# Designing a minibinder against a betaproteobacterial copper-binding protein

Target, a copper-binding protein from Betaproteobacteria (possibly a single domain): MNLKHMLMQGFVLVLASSALTTPSQTIEAVGTSTAIHEPAAMSVGEVRAVDHIAKKITLKHGEIENLGMPRMTMVFHVKDPAMLDSFKQGDKVQFRADRMRGVIVVTQLRSAE

Starting binder: DAEENRRQAERILRFLKREYRMMRELLKDKLKEPKLKKRIKKIEKLVKKLERMLKDEPNIDIDKYIKVAKKILELLQEQ

Structure prediction before any mutation:
């Protein structure tokens, strides 16, 4: 059976980086690519301070799943300082954070309202 | 409530200890540098402070606890 674009015969596990899901045809060839490049889930938080000079934002945030970081209030460096231009104390936000060379950095930031 | 604060404090400490282990692995070739040794001593002292707060205080002051946790994270991510 099949599936897939390249090999007509069996798409033997080529697609599942983890065990295998083969449920569906698989359709969705894109699924594997997305899994390889899957972005971190958005986290939620409230802005407690913005420091444009230090390029930092203080967030009271919920769990950050991809980092195993529990809810707390923390100061983060931001990847692009321009992200900070539209935010102030009290704003509710959605954000992504990731570890870059050992430093936790906010990589995306947007209003939650 | 005090019980939820304690659970949150415990989760924060587990996270900080994991981050500390990752920092040491990332910088293992530099562990003898004086600046890093000093930084590690500061981190370990503050982690012990959090451990004492969990052990010795029945009702954790979570705001004070998080303030110490933030300092630990700053040291973990210092360049």
């Amino acid at each position: 059976m099949n599936l897939k674009h390249m090999l007509m015969q069996g798409f033997v596990l080529v697609l599942a980086s983890s065990a295998l899901t083969t449920p569906s045809q698989t359709i969705e060839a894109v699924g594997t690519s997305t899994a390889i490049h899957e972005p971190a889930a958005m986290s939620v938080g409230e802005v407690r301070a913005v420091d444009h000079i230090a390029k930092k934002i203080t967030l009271k945030h919920g769990e950050i799943e991809n980092l195993g970081m529990p809810r707390m209030t923390m100061v983060f460096h931001v990847k692009d300082p321009a992200m900070l231009d539209s935010f102030k104390q009290g704003d509710k936000v959605q954000f992504r954070a990731d570890r870059m060379r050992g430093v936790i950095v906010v990589t995306q930031l947007r209003s939650a309202e | 409530d005090a019980e939820e604060n304690r659970r949150q404090a415990e989760r924060i400490l587990r996270f900080l200890k994991r981050e500390y282990r990752m920092m040491r692995e990332l910088l293992k070739d530099k562990l003898k540098e004086p600046k890093l040794k000093k930084r590690i001593k500061k981190i370990e002292k503050l982690v012990k402070k959090l451990e004492r707060m969990l052990k010795d205080e029945p009702n954790i002051d979570i705001d004070k606890y998080i303030k110490v946790a933030k300092k630990i994270l700053e040291l973990l991510q210092e360049q």

The structures and binding effects described here, however plausible, were computed rather than measured.

## Glutamate 4 to aspartate, arginine 18 to lysine, glutamine 77 to phenylalanine

In the binder's first helix, Glu4 formed a salt bridge with target Arg71, and Arg18 hydrogen-bonded to the backbone of target Leu67 and Gly68. In its third helix, Gln77 lay against target Val103 and Ile104, hydrogen-bonding to the latter's backbone.

This candidate was predicted to bind far more weakly than the starting design, which remained the baseline. No reliable binding mode emerged. Shorter side chains and a ring unable to donate hydrogen bonds may have undone these polar contacts.

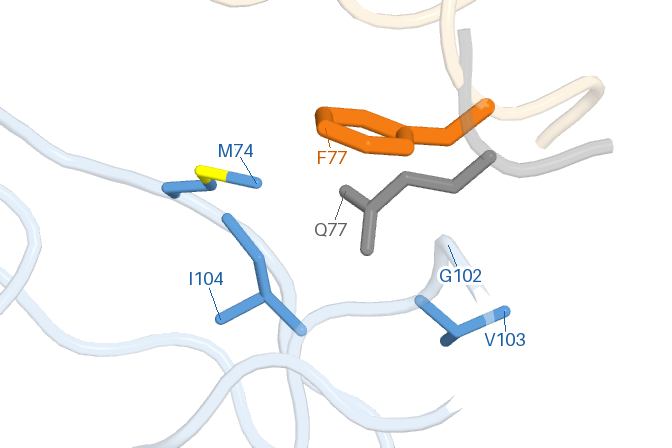
Glutamine 77 to phenylalanine near target Val103 and Ile104, with the old side chain gray, the new one orange and target residues blue. Each close-up shows one of several predicted models, with close polar atoms joined by dashes; the discussion ignores those that don't recur across predictions.

## Arginine 39 to lysine, aspartate 63 to glutamate, lysine 67 to glutamate

These binder residues, in the second and third helices, had no lasting contact with the target.

Predicted affinity rose, and this candidate became the baseline. The new residues also stayed off the interface, so contacts did not explain the gain.

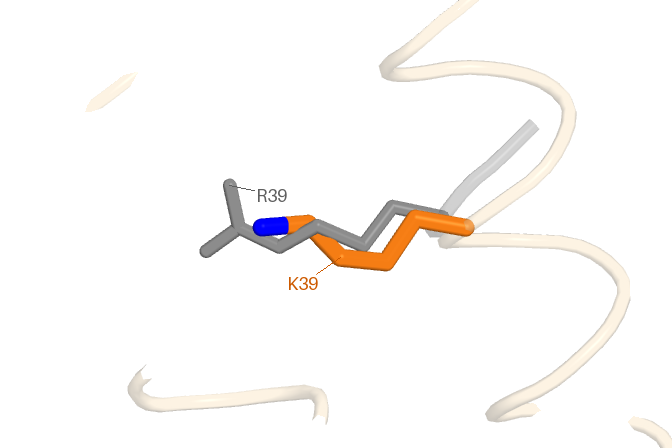
Arginine 39 to lysine, with no target residue close enough to draw.

## Phenylalanine 15 to methionine, leucine 26 to glycine, glutamate 74 to aspartate

Binder Phe15 rested on the target's Gly68–Met69–Pro70 loop. Leu26 and Glu74 only grazed target Gly102 and Val75, respectively.

Predicted affinity fell sharply, and the binder's placement became uncertain. Methionine lacks a flat ring to cover the loop, and glycine may have destabilized the first helix.

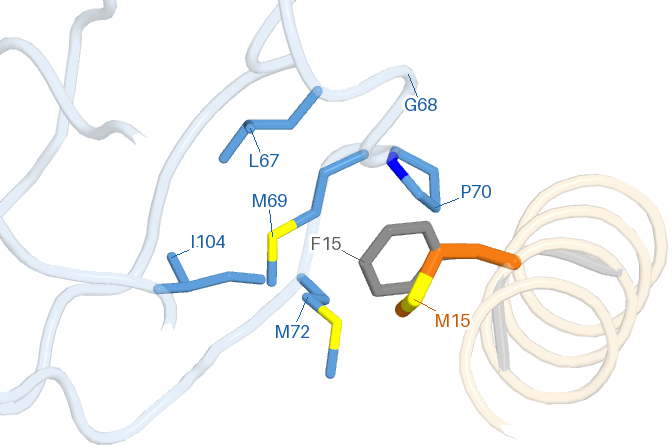
Phenylalanine 15 to methionine beside target Gly68, Met69 and Pro70.

## Phenylalanine 15 to tryptophan, glutamate 19 to methionine, aspartate 56 to asparagine

Binder Phe15 covered that same loop, Glu19 formed a salt bridge with target Arg99, and Asp56 had no steady partner on the target.

The candidate was expected to be a much weaker binder, with no dependable docking position. Losing the charge pair was one plausible cause, and crowding by the larger ring was another.

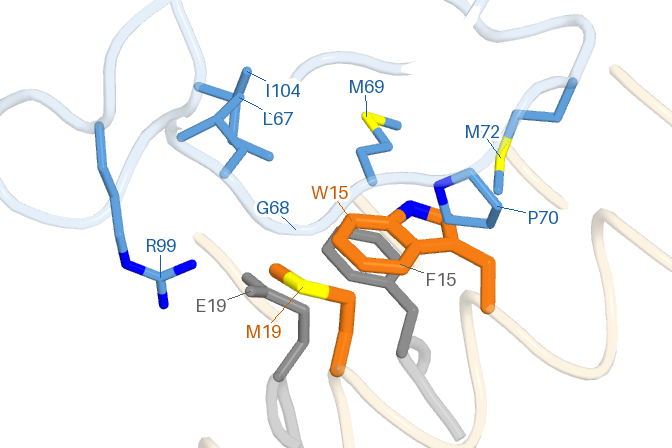
Phenylalanine 15 to tryptophan and glutamate 19 to methionine near target Pro70 and Arg99.

## Glutamine 8 to methionine, methionine 22 to glutamine, lysine 70 to methionine

Binder Gln8 lay along target Arg71, hydrogen-bonding to its backbone and side chain. Met22 packed against target Arg99, and Lys70 against target Thr73 and Met74.

Predicted affinity was lower. Met8 kept the packing without the hydrogen bonds, Gln22 hardly reached Arg99, and Met70 retained only Thr73. The losses around the two target arginines probably mattered.

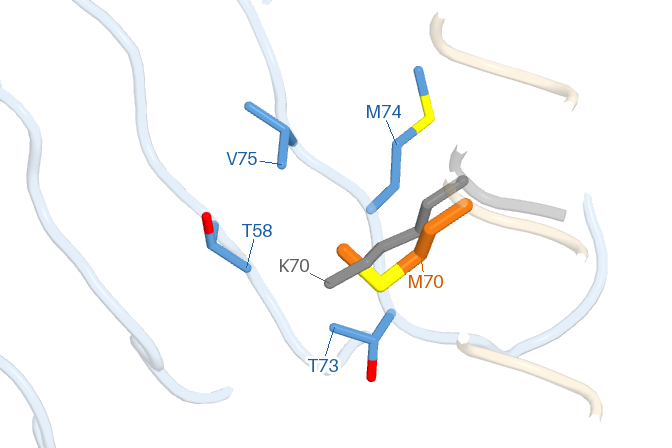
Lysine 70 to methionine beside target Thr73 and Met74.

## Glutamate 19 to alanine, isoleucine 66 to valine, glutamate 74 to glutamine

Binder Glu19 paired with target Arg99, Ile66 sat against target Met72 and Thr73, and Glu74 brushed target Val75.

Binding was predicted to be far weaker, and no convincing complex formed. Removing the acid at position 19 was again a suspect, although valine may also have weakened the packing.

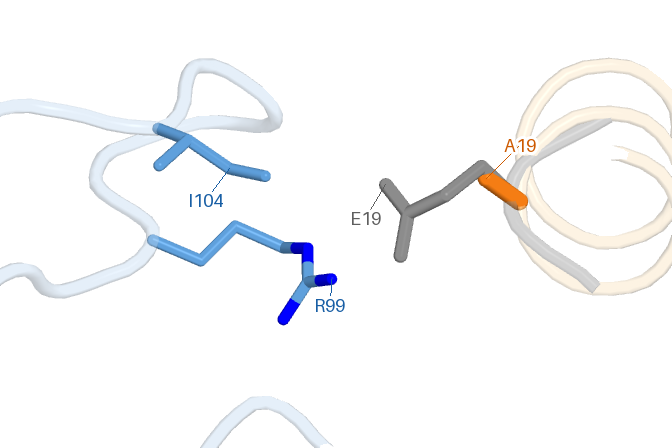
Glutamate 19 to alanine near target Arg99 and Ile104.

## Arginine 18 to phenylalanine, lysine 70 to histidine, leucine 73 to valine

Binder Arg18 bonded to the target loop's backbone. Lys70 contacted target Thr73 and Met74, while Leu73 spanned target Met72 and Met74.

Predicted affinity dropped steeply. Phe18 lost contact, Val73 reached only Met74, and binder Gln77 lost its hydrogen bond. His70 touched target Met74 and Val75 and bonded to the Val75 backbone, apparently too little to compensate.

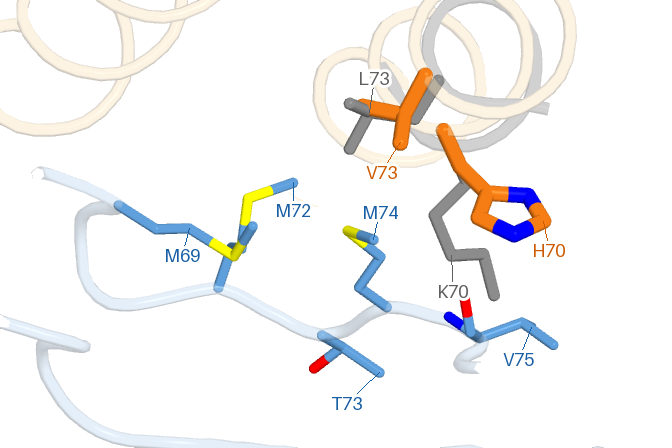
Lysine 70 to histidine and leucine 73 to valine along target Met72 to Val75.

## Glutamine 8 to isoleucine, methionine 22 to lysine, glutamate 74 to valine

Binder Gln8 hydrogen-bonded to target Arg71, Met22 leaned on target Arg99, and Glu74 skimmed target Val75.

This candidate was predicted to bind much more weakly and could not be placed reliably. Isoleucine's side chain cannot hydrogen-bond, and Lys22 may have repelled Arg99.

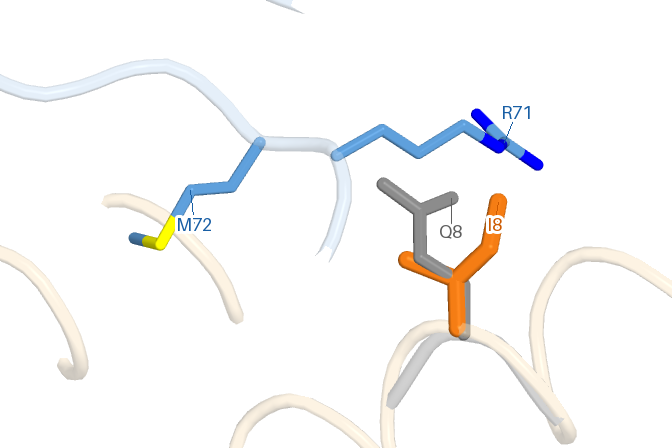
Glutamine 8 to isoleucine near target Arg71 and Met72.

## Leucine 16 to threonine, valine 47 to isoleucine, leucine 76 to valine

These residues, one in each binder helix, made no steady target contact.

The candidate was predicted to bind more tightly and became the baseline, keeping the earlier Lys39, Glu63 and Glu67. The new side chains stayed clear of the target, and binder Arg18 even lost its bond to target Gly68. Altered packing between the helices might have helped, but the contacts offered no explanation.

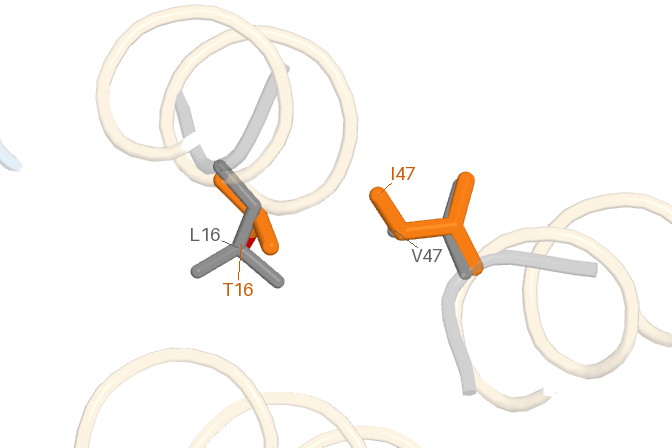
Valine 47 to isoleucine and leucine 16 to threonine, with no target residue near enough to draw.

## Glutamate 4 to valine, glutamate 19 to leucine, glutamine 79 to methionine

In the new baseline, Glu4 only grazed target Arg71. Glu19 still paired with target Arg99, and the terminal Gln79 rested on target Val103.

Predicted affinity was far lower, with no trustworthy binding mode. Leucine could not replace the salt bridge, a likely contributor.

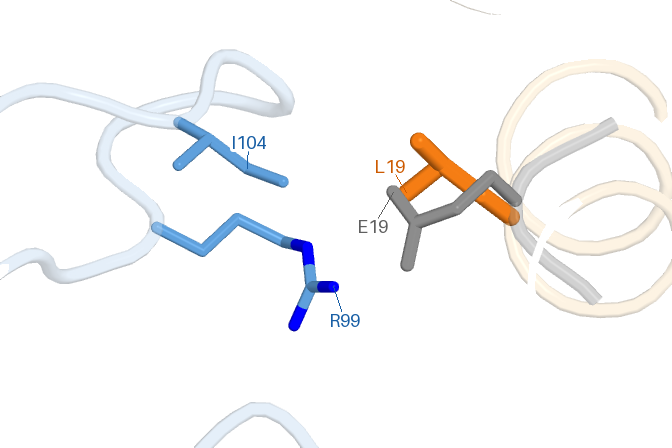
Glutamate 19 to leucine near target Arg99 and Ile104.

## Methionine 22 to glutamate, lysine 70 to glutamate, glutamate 74 to aspartate

Binder Met22, Lys70 and Glu74 packed against target Arg99, Met74 and Val75, respectively.

The candidate was expected to be a weaker binder. Glu22 lost contact instead of pairing with Arg99, Glu70 kept Met74, and Asp74 left Val75 and just brushed target Lys56. Lost packing seemed the likeliest cost.

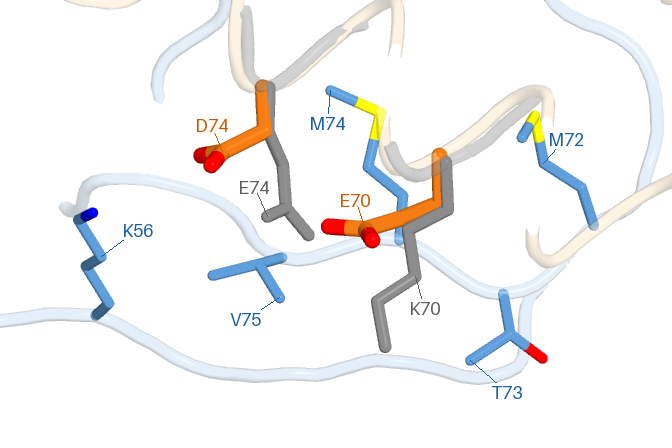
Lysine 70 to glutamate and glutamate 74 to aspartate near target Lys56, Met74 and Val75.

## Aspartate 1 to serine, glutamate 67 to lysine, lysine 70 to methionine

Of these binder residues, only Lys70 steadily touched the target, at Met74.

Predicted affinity was essentially unchanged, and the baseline was kept. Ser1 and Lys67 stayed off the interface, while Met70 moved to target Thr73. Binder Ile12 gained target Met72, and binder Arg11 no longer sat near the like-charged target Arg71. Methionine thus seemed tolerable at position 70, pointing toward the other two substitutions in the earlier Met70 candidate.

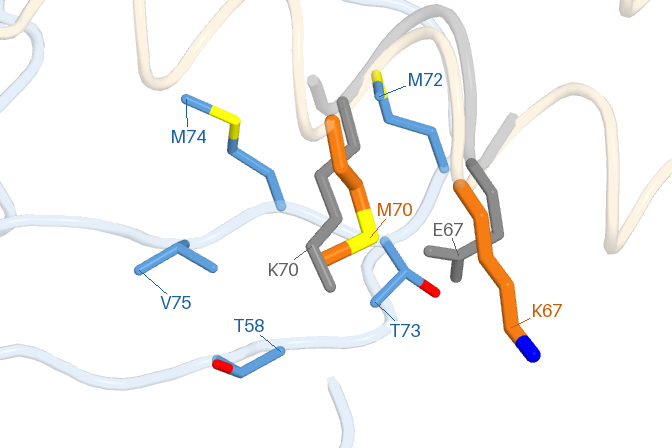
Lysine 70 to methionine and glutamate 67 to lysine, shown with target Thr73 and Met74.

## Glutamine 8 to tyrosine, lysine 70 to phenylalanine, leucine 73 to phenylalanine

Binder Gln8 made two hydrogen bonds with target Arg71. Lys70 touched target Met74, and Leu73 touched both Met72 and Met74.

Predicted affinity fell a long way. Tyr8 kept its packing and backbone bond but lost the side-chain bond, and both phenylalanines contacted only Met74. Binder Arg11 traded its proximity to target Arg71 for a salt bridge with target Glu63, but Ile12 lost target Pro70 and Ile66 lost target Thr73. The bulky rings may have disturbed the fit.

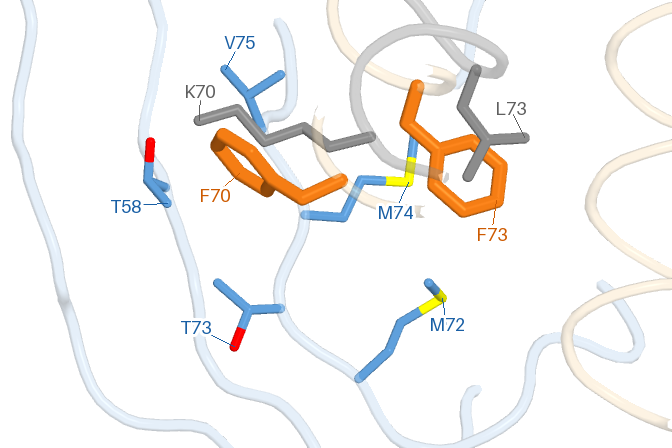
Lysine 70 and leucine 73, each to phenylalanine, beside target Met72 to Val75.

## Phenylalanine 15 to valine, glutamate 19 to tryptophan, glutamine 77 to tyrosine

Binder Phe15 covered the target loop, Glu19 paired with target Arg99, and Gln77 lay against target Val103 and Ile104.

The candidate was predicted to bind far more weakly and found no reliable position. Losing the ring and the salt bridge together could have accounted for this, as could crowding by Tyr77.

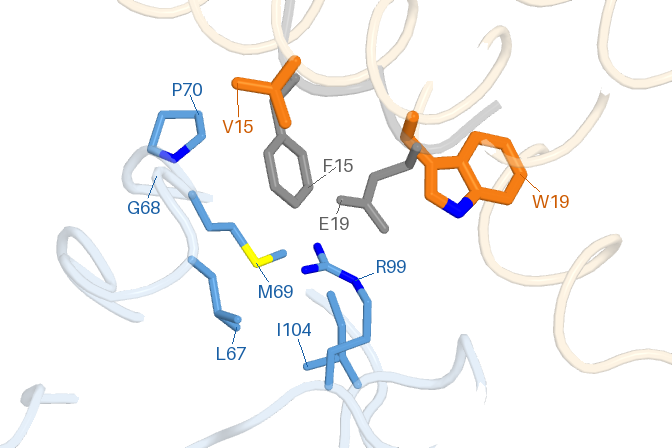
Phenylalanine 15 to valine and glutamate 19 to tryptophan near target Pro70 and Arg99.

## Glutamine 8 to lysine, arginine 18 to alanine, alanine 69 to tyrosine

Binder Gln8 and Arg18 hydrogen-bonded to target Arg71 and Leu67, respectively, while Ala69 scarcely touched target Met72.

Predicted affinity was much lower. The binder shifted, Lys8 and Ala18 lost contact, and Tyr69 settled against target Pro70 and Met72. Binder Lys70 gained target Met72 and a bond to the Thr73 backbone, but Arg11 and Phe15 lost loop contacts. Tyrosine may have pried the first helix away as its hydrogen bonds disappeared.

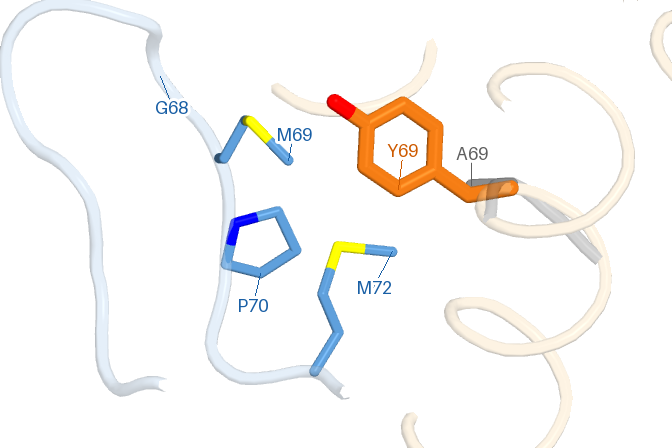
Alanine 69 to tyrosine near target Pro70 and Met72.

## Arginine 18 to methionine, alanine 69 to lysine, leucine 73 to alanine

Binder Arg18 bonded to the target's Leu67 backbone, Ala69 grazed target Met72, and Leu73 spanned target Met72 and Met74.

A much weaker binder was expected, and its placement was uncertain. The substitutions removed a hydrogen-bond donor, added charge near a methionine and trimmed a hydrophobic contact, any of which might have hurt.

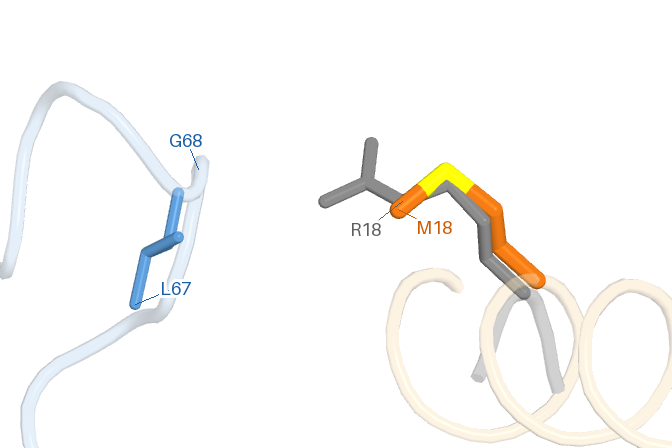
Arginine 18 to methionine beside target Leu67 and Gly68.

## Isoleucine 12 to tryptophan, isoleucine 66 to asparagine, leucine 73 to proline

Binder Ile12 rested on target Pro70, Ile66 on target Met72 and Thr73, and Leu73 on target Met72 and Met74.

Predicted affinity fell markedly. Trp12 added Met72, but Asn66 lost contact and Pro73 kept only Met74. Binder Gln8 lost its backbone bond to target Arg71, and Arg11 left the loop. Proline probably also strained the third helix.

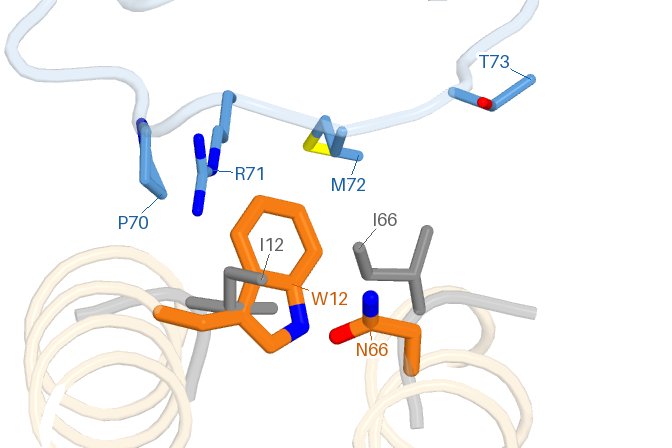
Isoleucine 12 to tryptophan and isoleucine 66 to asparagine near target Pro70 to Thr73.

## The final design and what the target wants

The best design carried Thr16, Lys39, Ile47, Glu63, Glu67 and Val76. It was predicted to bind far more tightly than the start, through a confidently modelled interface.

Final binder: DAEENRRQAERILRFTKREYRMMRELLKDKLKEPKLKKKIKKIEKLIKKLERMLKDEPNIDIEKYIEVAKKILELVQEQ

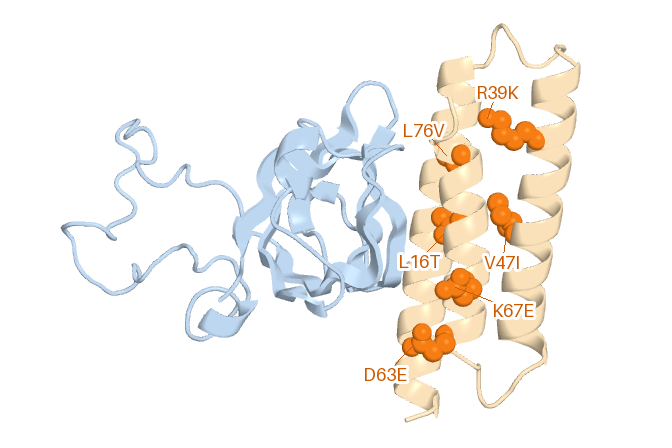
The final complex, with the target pale blue, the binder pale orange and side chains differing from the start as orange spheres.

Substitutions always came in threes, so preferences at single positions remained inferences. On the binder's first helix, the predictions favored hydrogen-bonding Gln8 and Arg18 for target Arg71 and the Leu67 backbone, with Ile12 on target Pro70 and the Phe15 ring across that loop. Target Arg99 suited an acid at position 19 beside a hydrophobic Met22. Every candidate lacking Glu19 or Phe15 lost a dependable binding mode.

On the third helix, the predictions favored aliphatic Ile66 and Leu73 against the target's Met72–Met74 strand, with Glu74 reaching target Val75, and Gln77 and Gln79 at target Val103. Position 70 appeared to accept lysine or methionine.

Overall, they argued against stripping hydrogen bonds, putting charge at position 22, enlarging Ala69, resizing Leu73, or placing glycine or proline in the helices. Both predicted gains left the interface side chains intact and changed only residues with no steady target contact.